Designing a minibinder against Type II secretion system protein H

The target was Type II secretion system protein H from Gammaproteobacteria.

Target sequence: MAVLAIAGVLAATAAPAMQNIVYEQRLTAYVNELFGDLQLARSEAIKRVVQVTLCKSSDGAACSTTSNWQSGWIVFVDTDGDETADSGETIIKVRQALESGVTLRYGSSYDYVYYKSDGTAWPNATFTFCDTRGASYARAIIVSNTGRARTSSEASDGGALSCS

Starting binder sequence: FLEEMKKFLEPLIELVKRNMEQKQQNVDMLDDEEIKEAFREQIQKSQKTLNQLQAFLAAVEAAIAHQ

The two are predicted to dock like this:
């Protein structure tokens, strides 16, 4: 009786905090995955002396103009600099769709971000990850045109992130 | 009730473990030492979280055995 009552009270008070930890662990994993891919793309562009591009891709082979970033992306050597994954161009990474309920937006009208051989990036914008908890739990990767990326819980101007 | 806590904790523990492995893959893949150290620090923090979750699961399992 007392052991079950104590366990019940502990479970009831701990459960909401534990659910939030699950959501945070999932977002953190996706943030670190994309952050690692951005850093890899920059390093490869410098090492190969060539443009390396990340683009939206739902099929893992071609850039998409119609899907969302949460549907997947590829990292590829963009030898002709046209921001499309042509035949003969090396695909370095393929990332599958994020779990249902997770969105990823890049604050640019372009379907891609690339790194030049000098390590600079274009376009500079913010990747924003959201889950079902909404904007107050959103996570960001801020990409500057100098090629540096940083993780943040705020927009680049220090304001709140948005999930729309 | 205790069974529901176990069903919640087991996948969470596996997720934390998988995330630690992913961070280690970034450490192995990347060249920038400042970035690698940031991931190593995250791995250390995740290990502390994992230890706490495993201790909590053990307590839940012990309580279930006392039913």
């Amino acid at each position: 009786m007392a052991v079950l009552a104590i366990a019940g009270v502990l479970a009831a008070t701990a459960a909401p905090a534990m659910q939030n930890i699950v959501y945070e662990q999932r977002l953190t994993a996706y943030v670190n995955e994309l952050f690692g891919d951005l850093q890899l793309a920059r390093s490869e562009a410098i090492k190969r002396v060539v443009q390396v591009t990340l683009c939206k891709s739902s099929d893992g082979a071609a850039c998409s103009t119609t899907s969302n970033w949460q549907s997947g992306w590829i990292v590829f050597v963009d030898t002709d600099g046209d921001e499309t994954a042509d035949s003969g161009e090396t695909i370095i990474k393929v990332r599958q769709a994020l779990e249902s309920g997770v969105t990823l937006r890049y604050g640019s009208s372009y379907d891609y971000v690339y790194y030049k051989s000098d390590g600079t990036a274009w376009p500079n914008a913010t990747f924003t990850f959201c889950d079902t908890r909404g904007a107050s739990y959103a996570r960001a990767i801020i990409v500057s045109n100098t090629g540096r990326a940083r993780t943040s819980s705020e927009a680049s101007d220090g304001g709140a992130l948005s999930c729309s | 009730f205790l069974e529901e806590m176990k069903k919640f904790l087991e996948p969470l523990i596996e997720l934390v473990k998988r995330n630690m492995e992913q961070k280690q893959q970034n450490v192995d893949m990347l060249d920038d030492e400042e970035i690698k150290e940031a991931f190593r620090e995250q791995i250390q923090k995740s290990q502390k979280t994992l230890n706490q979750l495993q201790a909590f699961l053990a307590a839940v399992e012990a309580a279930i055995a006392h039913q």

All structures and binding effects here were predicted by computation, with no experimental measurements behind them.

Trial 1 applied Leu12→His + Val16→Ile + Ile35→Asn to the starting binder, the first baseline. The first two sites lay in helix 1 and the third in helix 2, but their contacts were unknown because the binder had no reliable placement on the target. Predicted affinity was essentially unchanged. The placement remained uncertain, and the swaps were dropped.

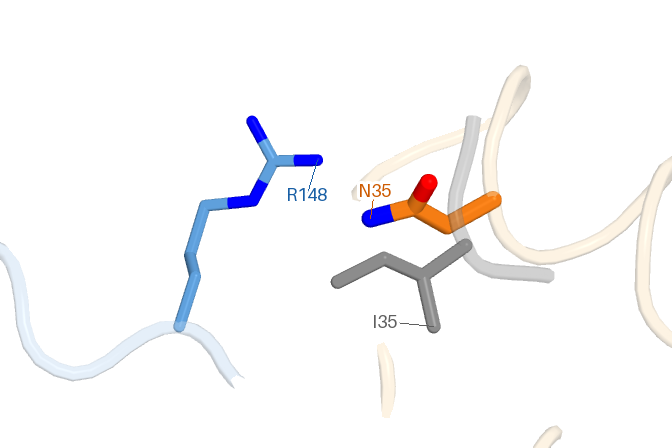
Ile35→Asn near target Arg148, with the old binder laid onto the new pose, the old side chain gray, the new one orange and target residues blue. These views use one predicted model apiece and draw its polar contacts as dashes; some don't hold up in repeat predictions, and the text doesn't count them.

Trial 2 made Leu2→Lys + Asn19→Thr, both in helix 1 and again without known contacts. The predicted effect was negative, so the starting binder stayed. Neither design had a dependable pose from which to explain the loss.

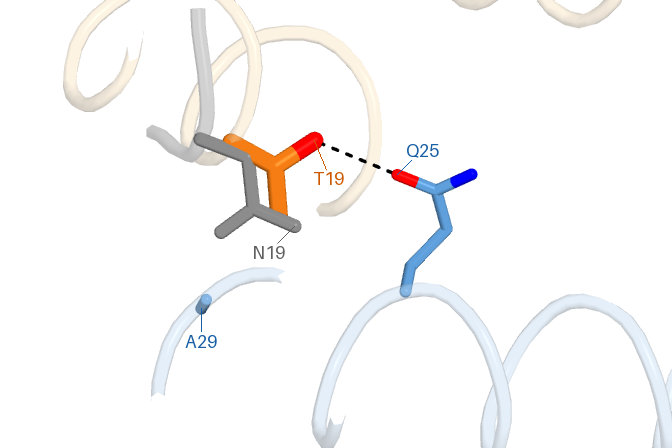
Asn19→Thr with target Gln25 and Ala29.

Trial 3 combined Asn26→Phe in helix 1 with Ile35→Val + Ser46→Asp in helix 2, still without established contacts. The set was predicted to be helpful and became the baseline. A credible pose appeared: Phe26 lay against target Glu33 and Gly36, Val35 met target Phe35 and Gln39, and Asp46 grazed target Gln25. Glycine leaves room on a helix surface that an aromatic ring can fill, which may have helped, although no swap was tested alone.

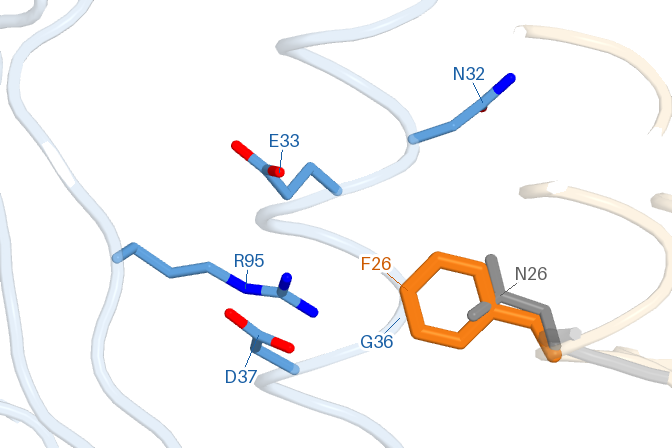
Asn26→Phe with target Asn32, Glu33, Gly36, Asp37 and Arg95.

Trial 4 introduced Leu2→Trp + Ala62→Leu near the binder's ends. Leu2 had brushed target Leu4 and Ala7, while Ala62 had no lasting contact. The pair was predicted to be harmless but brought no gain and was not kept. Trp2 rested on target Ala7 and Ala11, and Leu62 just reached target Val3, but binder Met5 lost target Ala11. One peripheral contact may simply have replaced another.

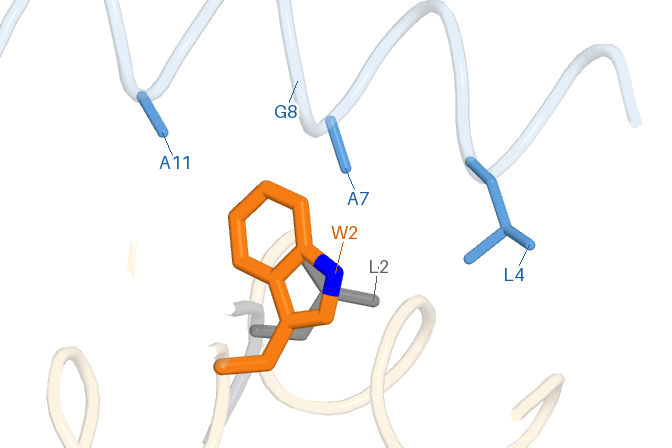
Leu2→Trp with target Leu4, Ala7, Gly8 and Ala11.

Trial 5 tested Leu15→Phe + Asp46→Met. From opposite helices, Leu15 had pressed against target Gln25 and Asp46 had lightly touched it. Predicted affinity was much lower, and the swaps were discarded. The binder could no longer be placed reliably. A bulkier ring and the loss of a polar group may both have suited the surroundings of that glutamine poorly.

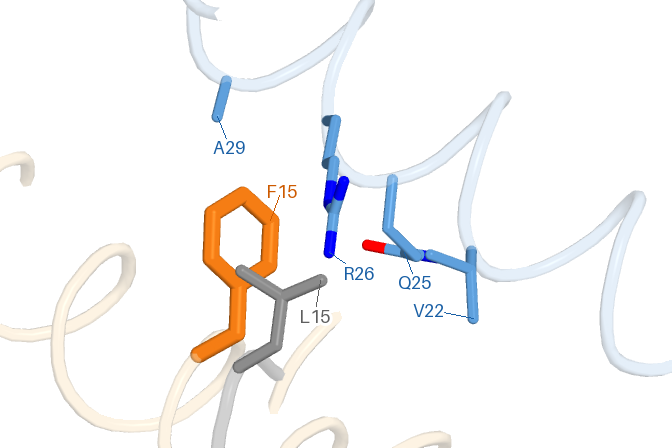
Leu15→Phe with target Val22, Gln25, Arg26 and Ala29.

Trial 6 paired Lys23→Leu in helix 1 with Leu30→Glu in the loop between the helices. Lys23 had skimmed target Thr28 and Asn32, and Leu30 had leaned on target Gln39 and Leu40. The predicted effect was strongly positive, giving a new baseline. The pose shifted, with Leu23 against target Asn32 and Glu30 only grazing target Gln39. Binder Asn19 gained target Thr28 and Ala29, and binder Gln22 gained target Asn32. Better seating along the target helix apparently outweighed the losses, which included binder Phe26's contact with target Glu33 and a salt bridge from binder Asp31 to target Lys47.

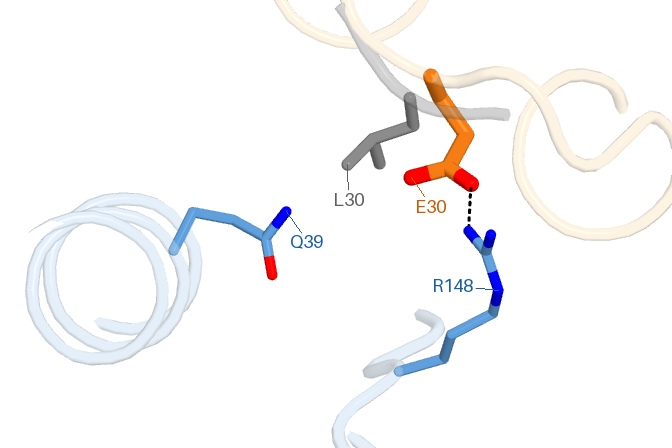
Leu30→Glu with target Gln39 and Arg148, the old binder laid onto the new pose.

Trial 7 changed helix 2 with Val35→Ile + Phe39→Trp + Asp46→Val. Val35 had contacted target Arg150, Phe39 had sat against target Phe35 and Thr151, and Asp46 had hydrogen-bonded to target Gln25. The combination was predicted to be harmful and was set aside. Ile35 added target Arg148 and Trp39 kept the same partners, but Val46 could not form the hydrogen bond, and binder Leu23 lost target Asn32. The missing bond or the extra bulk could have been responsible.

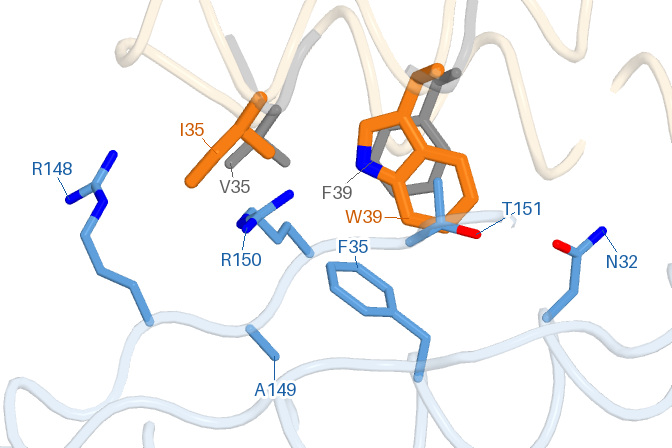
Val35→Ile + Phe39→Trp with target Asn32, Phe35 and Arg148 through Thr151.

Trial 8 brought together Asn19→Ile + Asp31→Trp + Phe39→Met. Asn19 had hydrogen-bonded to target Gln25, including its backbone, while touching target Thr28 and Ala29. Asp31 in the loop had no stable partner, and Phe39 had contacted target Phe35 and Thr151. The baseline stood, as predicted affinity was far lower and no trustworthy pose remained. Isoleucine lacks asparagine's hydrogen-bonding amide, a plausible cause, though the other swaps may have contributed.

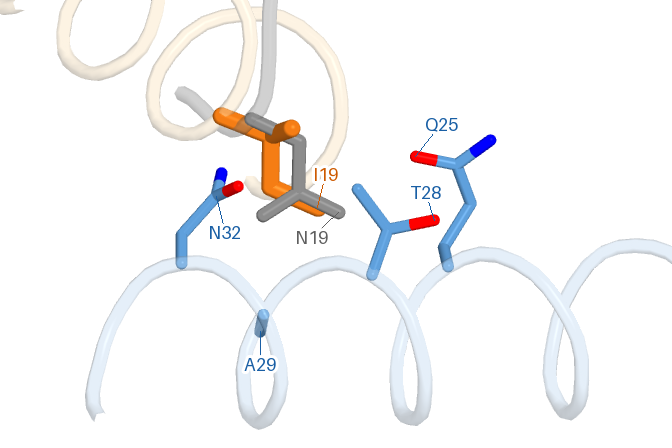
Asn19→Ile with target Gln25, Thr28, Ala29 and Asn32.

Trial 9 made Phe1→Ser + Ala38→Pro. Phe1, at the binder's tip, had rested on target Ala11, and Ala38 in helix 2 had only just reached target Thr151. Predicted affinity was higher, and both swaps entered the baseline. Ser1 made no lasting contact, while Pro38 settled against target Thr151. Binder Glu30 gained a hydrogen bond to target Gln39, Glu34 a salt bridge to target Arg148, and Val35 contact with target Phe35, although Phe56 lost target Leu10. Proline may have adjusted the start of helix 2 toward the target's strands, but its share of the gain was not isolated.

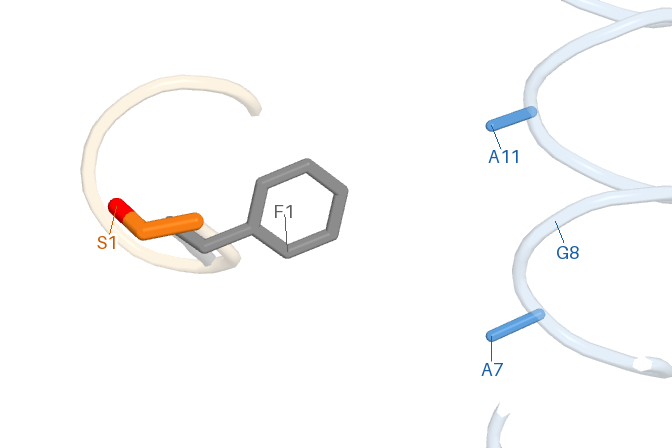
Phe1→Ser with target Ala7, Gly8 and Ala11.

Trial 10 tried Leu15→Tyr + Asn19→Leu in helix 1, where Leu15 had lain against target Gln25 and Asn19 had hydrogen-bonded to it. These swaps were predicted to be harmful and were not retained. Both new side chains touched target Gln25, but the hydrogen bonds vanished. Binder Leu23 also lost target Asn32, and binder Phe26 lost target Gly36. Nonpolar contact seemed a poor substitute for an amide that held the helix in position.

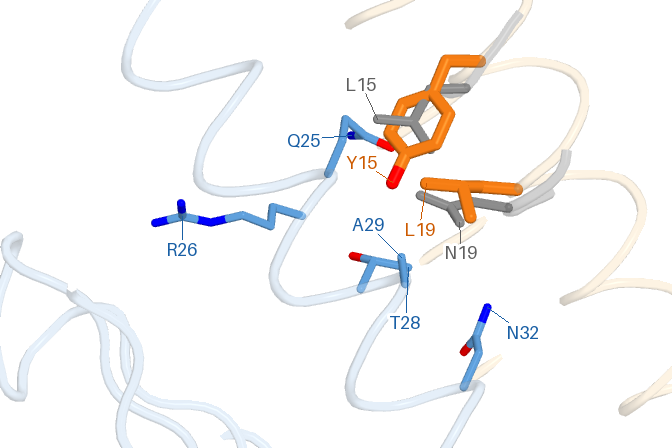
Leu15→Tyr + Asn19→Leu with target Gln25, Arg26, Thr28, Ala29 and Asn32.

Trial 11 combined Gln22→Leu + Asp32→Trp + Asp46→Leu. Gln22 had contacted target Asn32, Asp32 in the loop had formed a salt bridge with target Arg148, and Asp46 had hydrogen-bonded to target Gln25. The predicted effect was strongly negative, and the set was rejected. Leu22 and Trp32 kept their neighbors, but the salt bridge was gone and Leu46 merely brushed target Gln25. Losing these polar pairings probably cost more than binder Gln42 recovered through a new hydrogen bond to target Thr28.

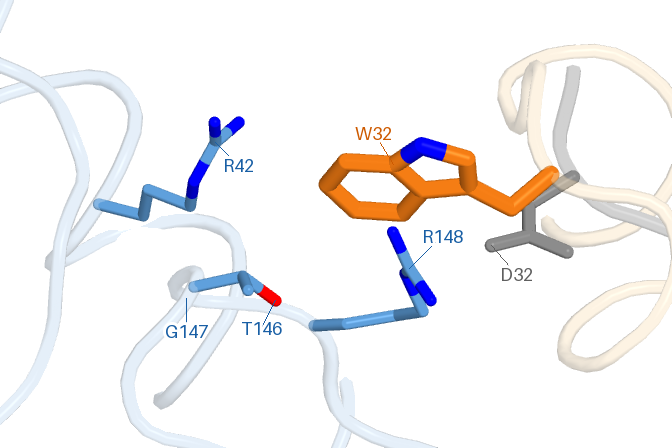
Asp32→Trp with target Arg42, Thr146, Gly147 and Arg148.

Trial 12 tested Leu9→Ile + Glu34→Met. Leu9 in helix 1 had grazed target Met18, and Glu34 in helix 2 had formed a salt bridge with target Arg148. Predicted affinity hardly moved, so the baseline was kept. Ile9 lost steady contact, and Met34 lay against target Arg150. This salt bridge appeared dispensable, perhaps because binder Asp32 also paired with the same arginine.

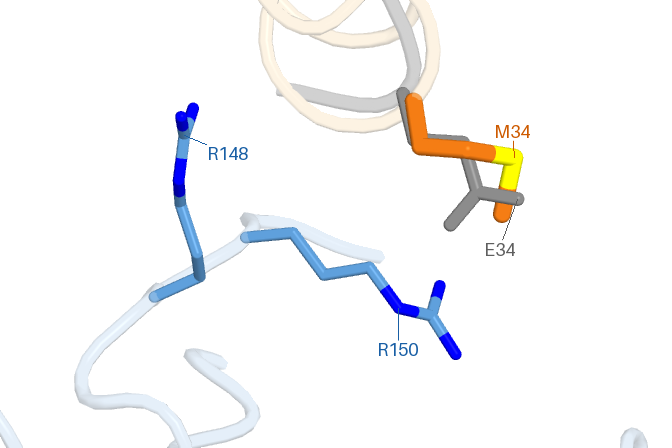
Glu34→Met with target Arg148 and Arg150.

Trial 13 introduced Gln22→Phe + Leu53→Ala. Gln22 had touched target Asn32, while Leu53 in helix 2 had covered target Met18 and Ile21. The pair was predicted to be very harmful and was dropped. Phe22 still met target Asn32, but Ala53 no longer held either partner, and binder Phe56 picked up target Leu10 and Ala11. Alanine was probably too short for this hydrophobic patch, and the ring may have suited the polar asparagine less well than glutamine did.

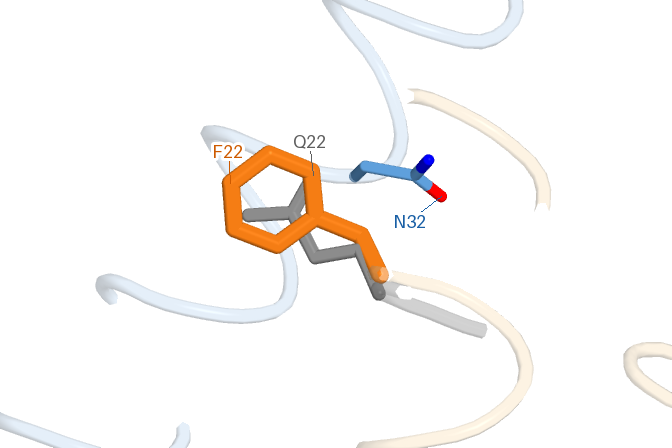
Gln22→Phe with target Asn32.

Trial 14 made Leu15→Lys + Pro38→Asn + Leu53→Pro. Leu15 had contacted target Gln25, Pro38 target Thr151, and Leu53 target Met18 and Ile21. Predicted affinity was lower, leaving the baseline in place. Lys15 and Pro53 kept those partners, and Asn38 hydrogen-bonded to target Thr151, but binder Glu34 lost its salt bridge and binder Val35 lost target Phe35. Moving proline from early in helix 2 to its middle may have disturbed how the helix sat.

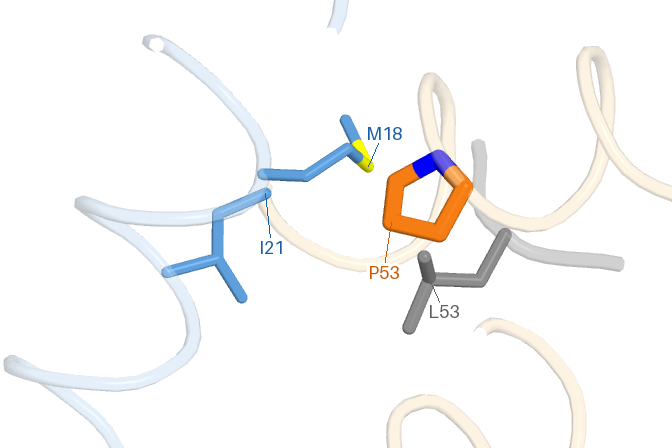
Leu53→Pro with target Met18 and Ile21.

Trial 15 paired Pro11→Glu in helix 1 with Glu30→Phe in the loop. Pro11 had no regular target partner, whereas Glu30 had hydrogen-bonded to target Gln39. The predicted effect was negative and large, so neither swap was kept. Phe30 spread over target Gln39, Leu40 and Ser43, and the pose shifted. Binder Asn19 lost target Thr28 and Ala29, and binder Gln22 lost target Asn32, undoing gains from trial 6. Like the original leucine, a hydrophobic residue here may have drawn the binder into a poorer position.

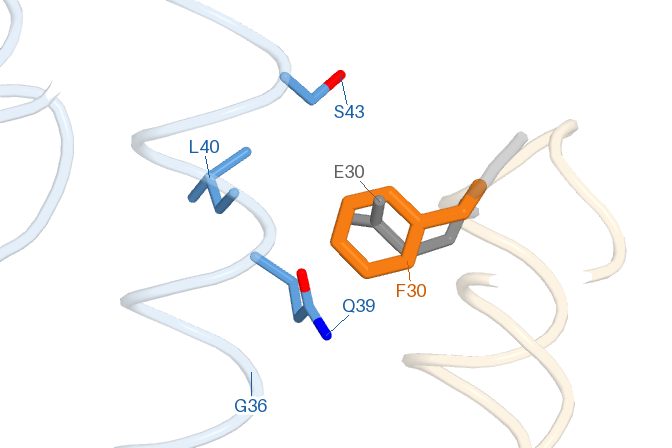
Glu30→Phe with target Gly36, Gln39, Leu40 and Ser43, the old binder laid onto the new pose.

Trial 16 tried Phe8→Pro + Phe39→His. Phe8 in helix 1 had rested on target Met18 and Val22, and Phe39 on target Phe35 and Thr151. The swaps were predicted to be harmless, without improving on the baseline, and were not adopted. His39 kept both partners, plausibly because it also offered a compact, flat ring. Pro8 only skimmed target Met18 and binder Leu53 lost it, while a new backbone hydrogen bond between binder Asn19 and target Asn32 may have compensated.

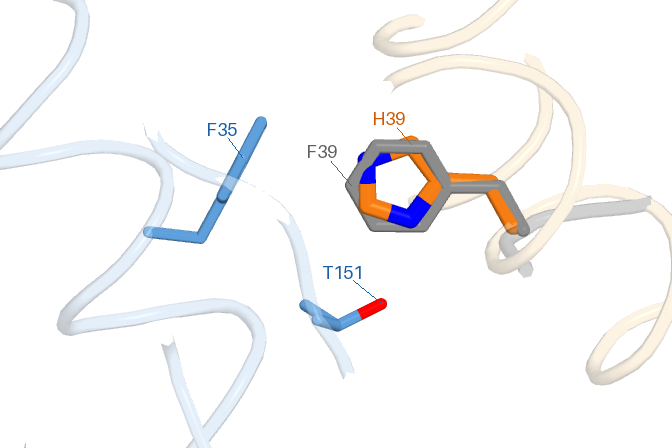
Phe39→His with target Phe35 and Thr151.

The best design came from trial 9 and carried Phe1→Ser + Lys23→Leu + Asn26→Phe + Leu30→Glu + Ile35→Val + Ala38→Pro + Ser46→Asp. Its interface was modelled with confidence, and its predicted affinity was far higher than that of the starting binder.

Final binder sequence: SLEEMKKFLEPLIELVKRNMEQLQQFVDMEDDEEVKEPFREQIQKDQKTLNQLQAFLAAVEAAIAHQ

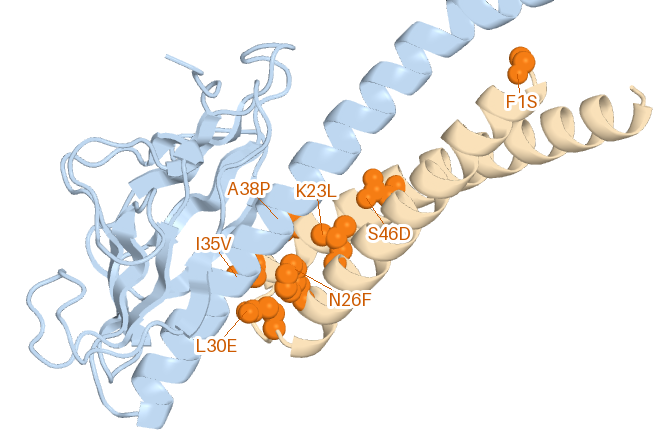
The whole final complex, with the target pale blue, the binder pale orange and side chains that differ from the start as orange spheres.

Although the swaps were always tested in groups, the predictions favored a binder that matched the changing chemistry along the target helix. The hydrophobic stretch at target Met18, Ile21 and Val22 was covered by binder Phe8, Leu12, Leu53 and Phe56, with Phe8 apparently replaceable. Target Gln25 was best served by hydrogen bonds from binder Asn19 and Asp46, with Leu15 alongside. Target Asn32 suited binder Gln22 and Leu23, and the space over target Gly36 accommodated binder Phe26.

Around the loop and the start of helix 2, the predictions favored acidic binder residues, Glu30 for target Gln39 and Asp32 for target Arg148. They also favored compact Val35 and Pro38 and a modest ring at binder position 39, against target Phe35 and Thr151. They weighed against hydrophobic replacements at binder positions 19, 22, 30, 32 and 46, aromatic rings or lysine at 15, and alanine or proline at 53. Extra bulk at the binder's ends brought no predicted benefit.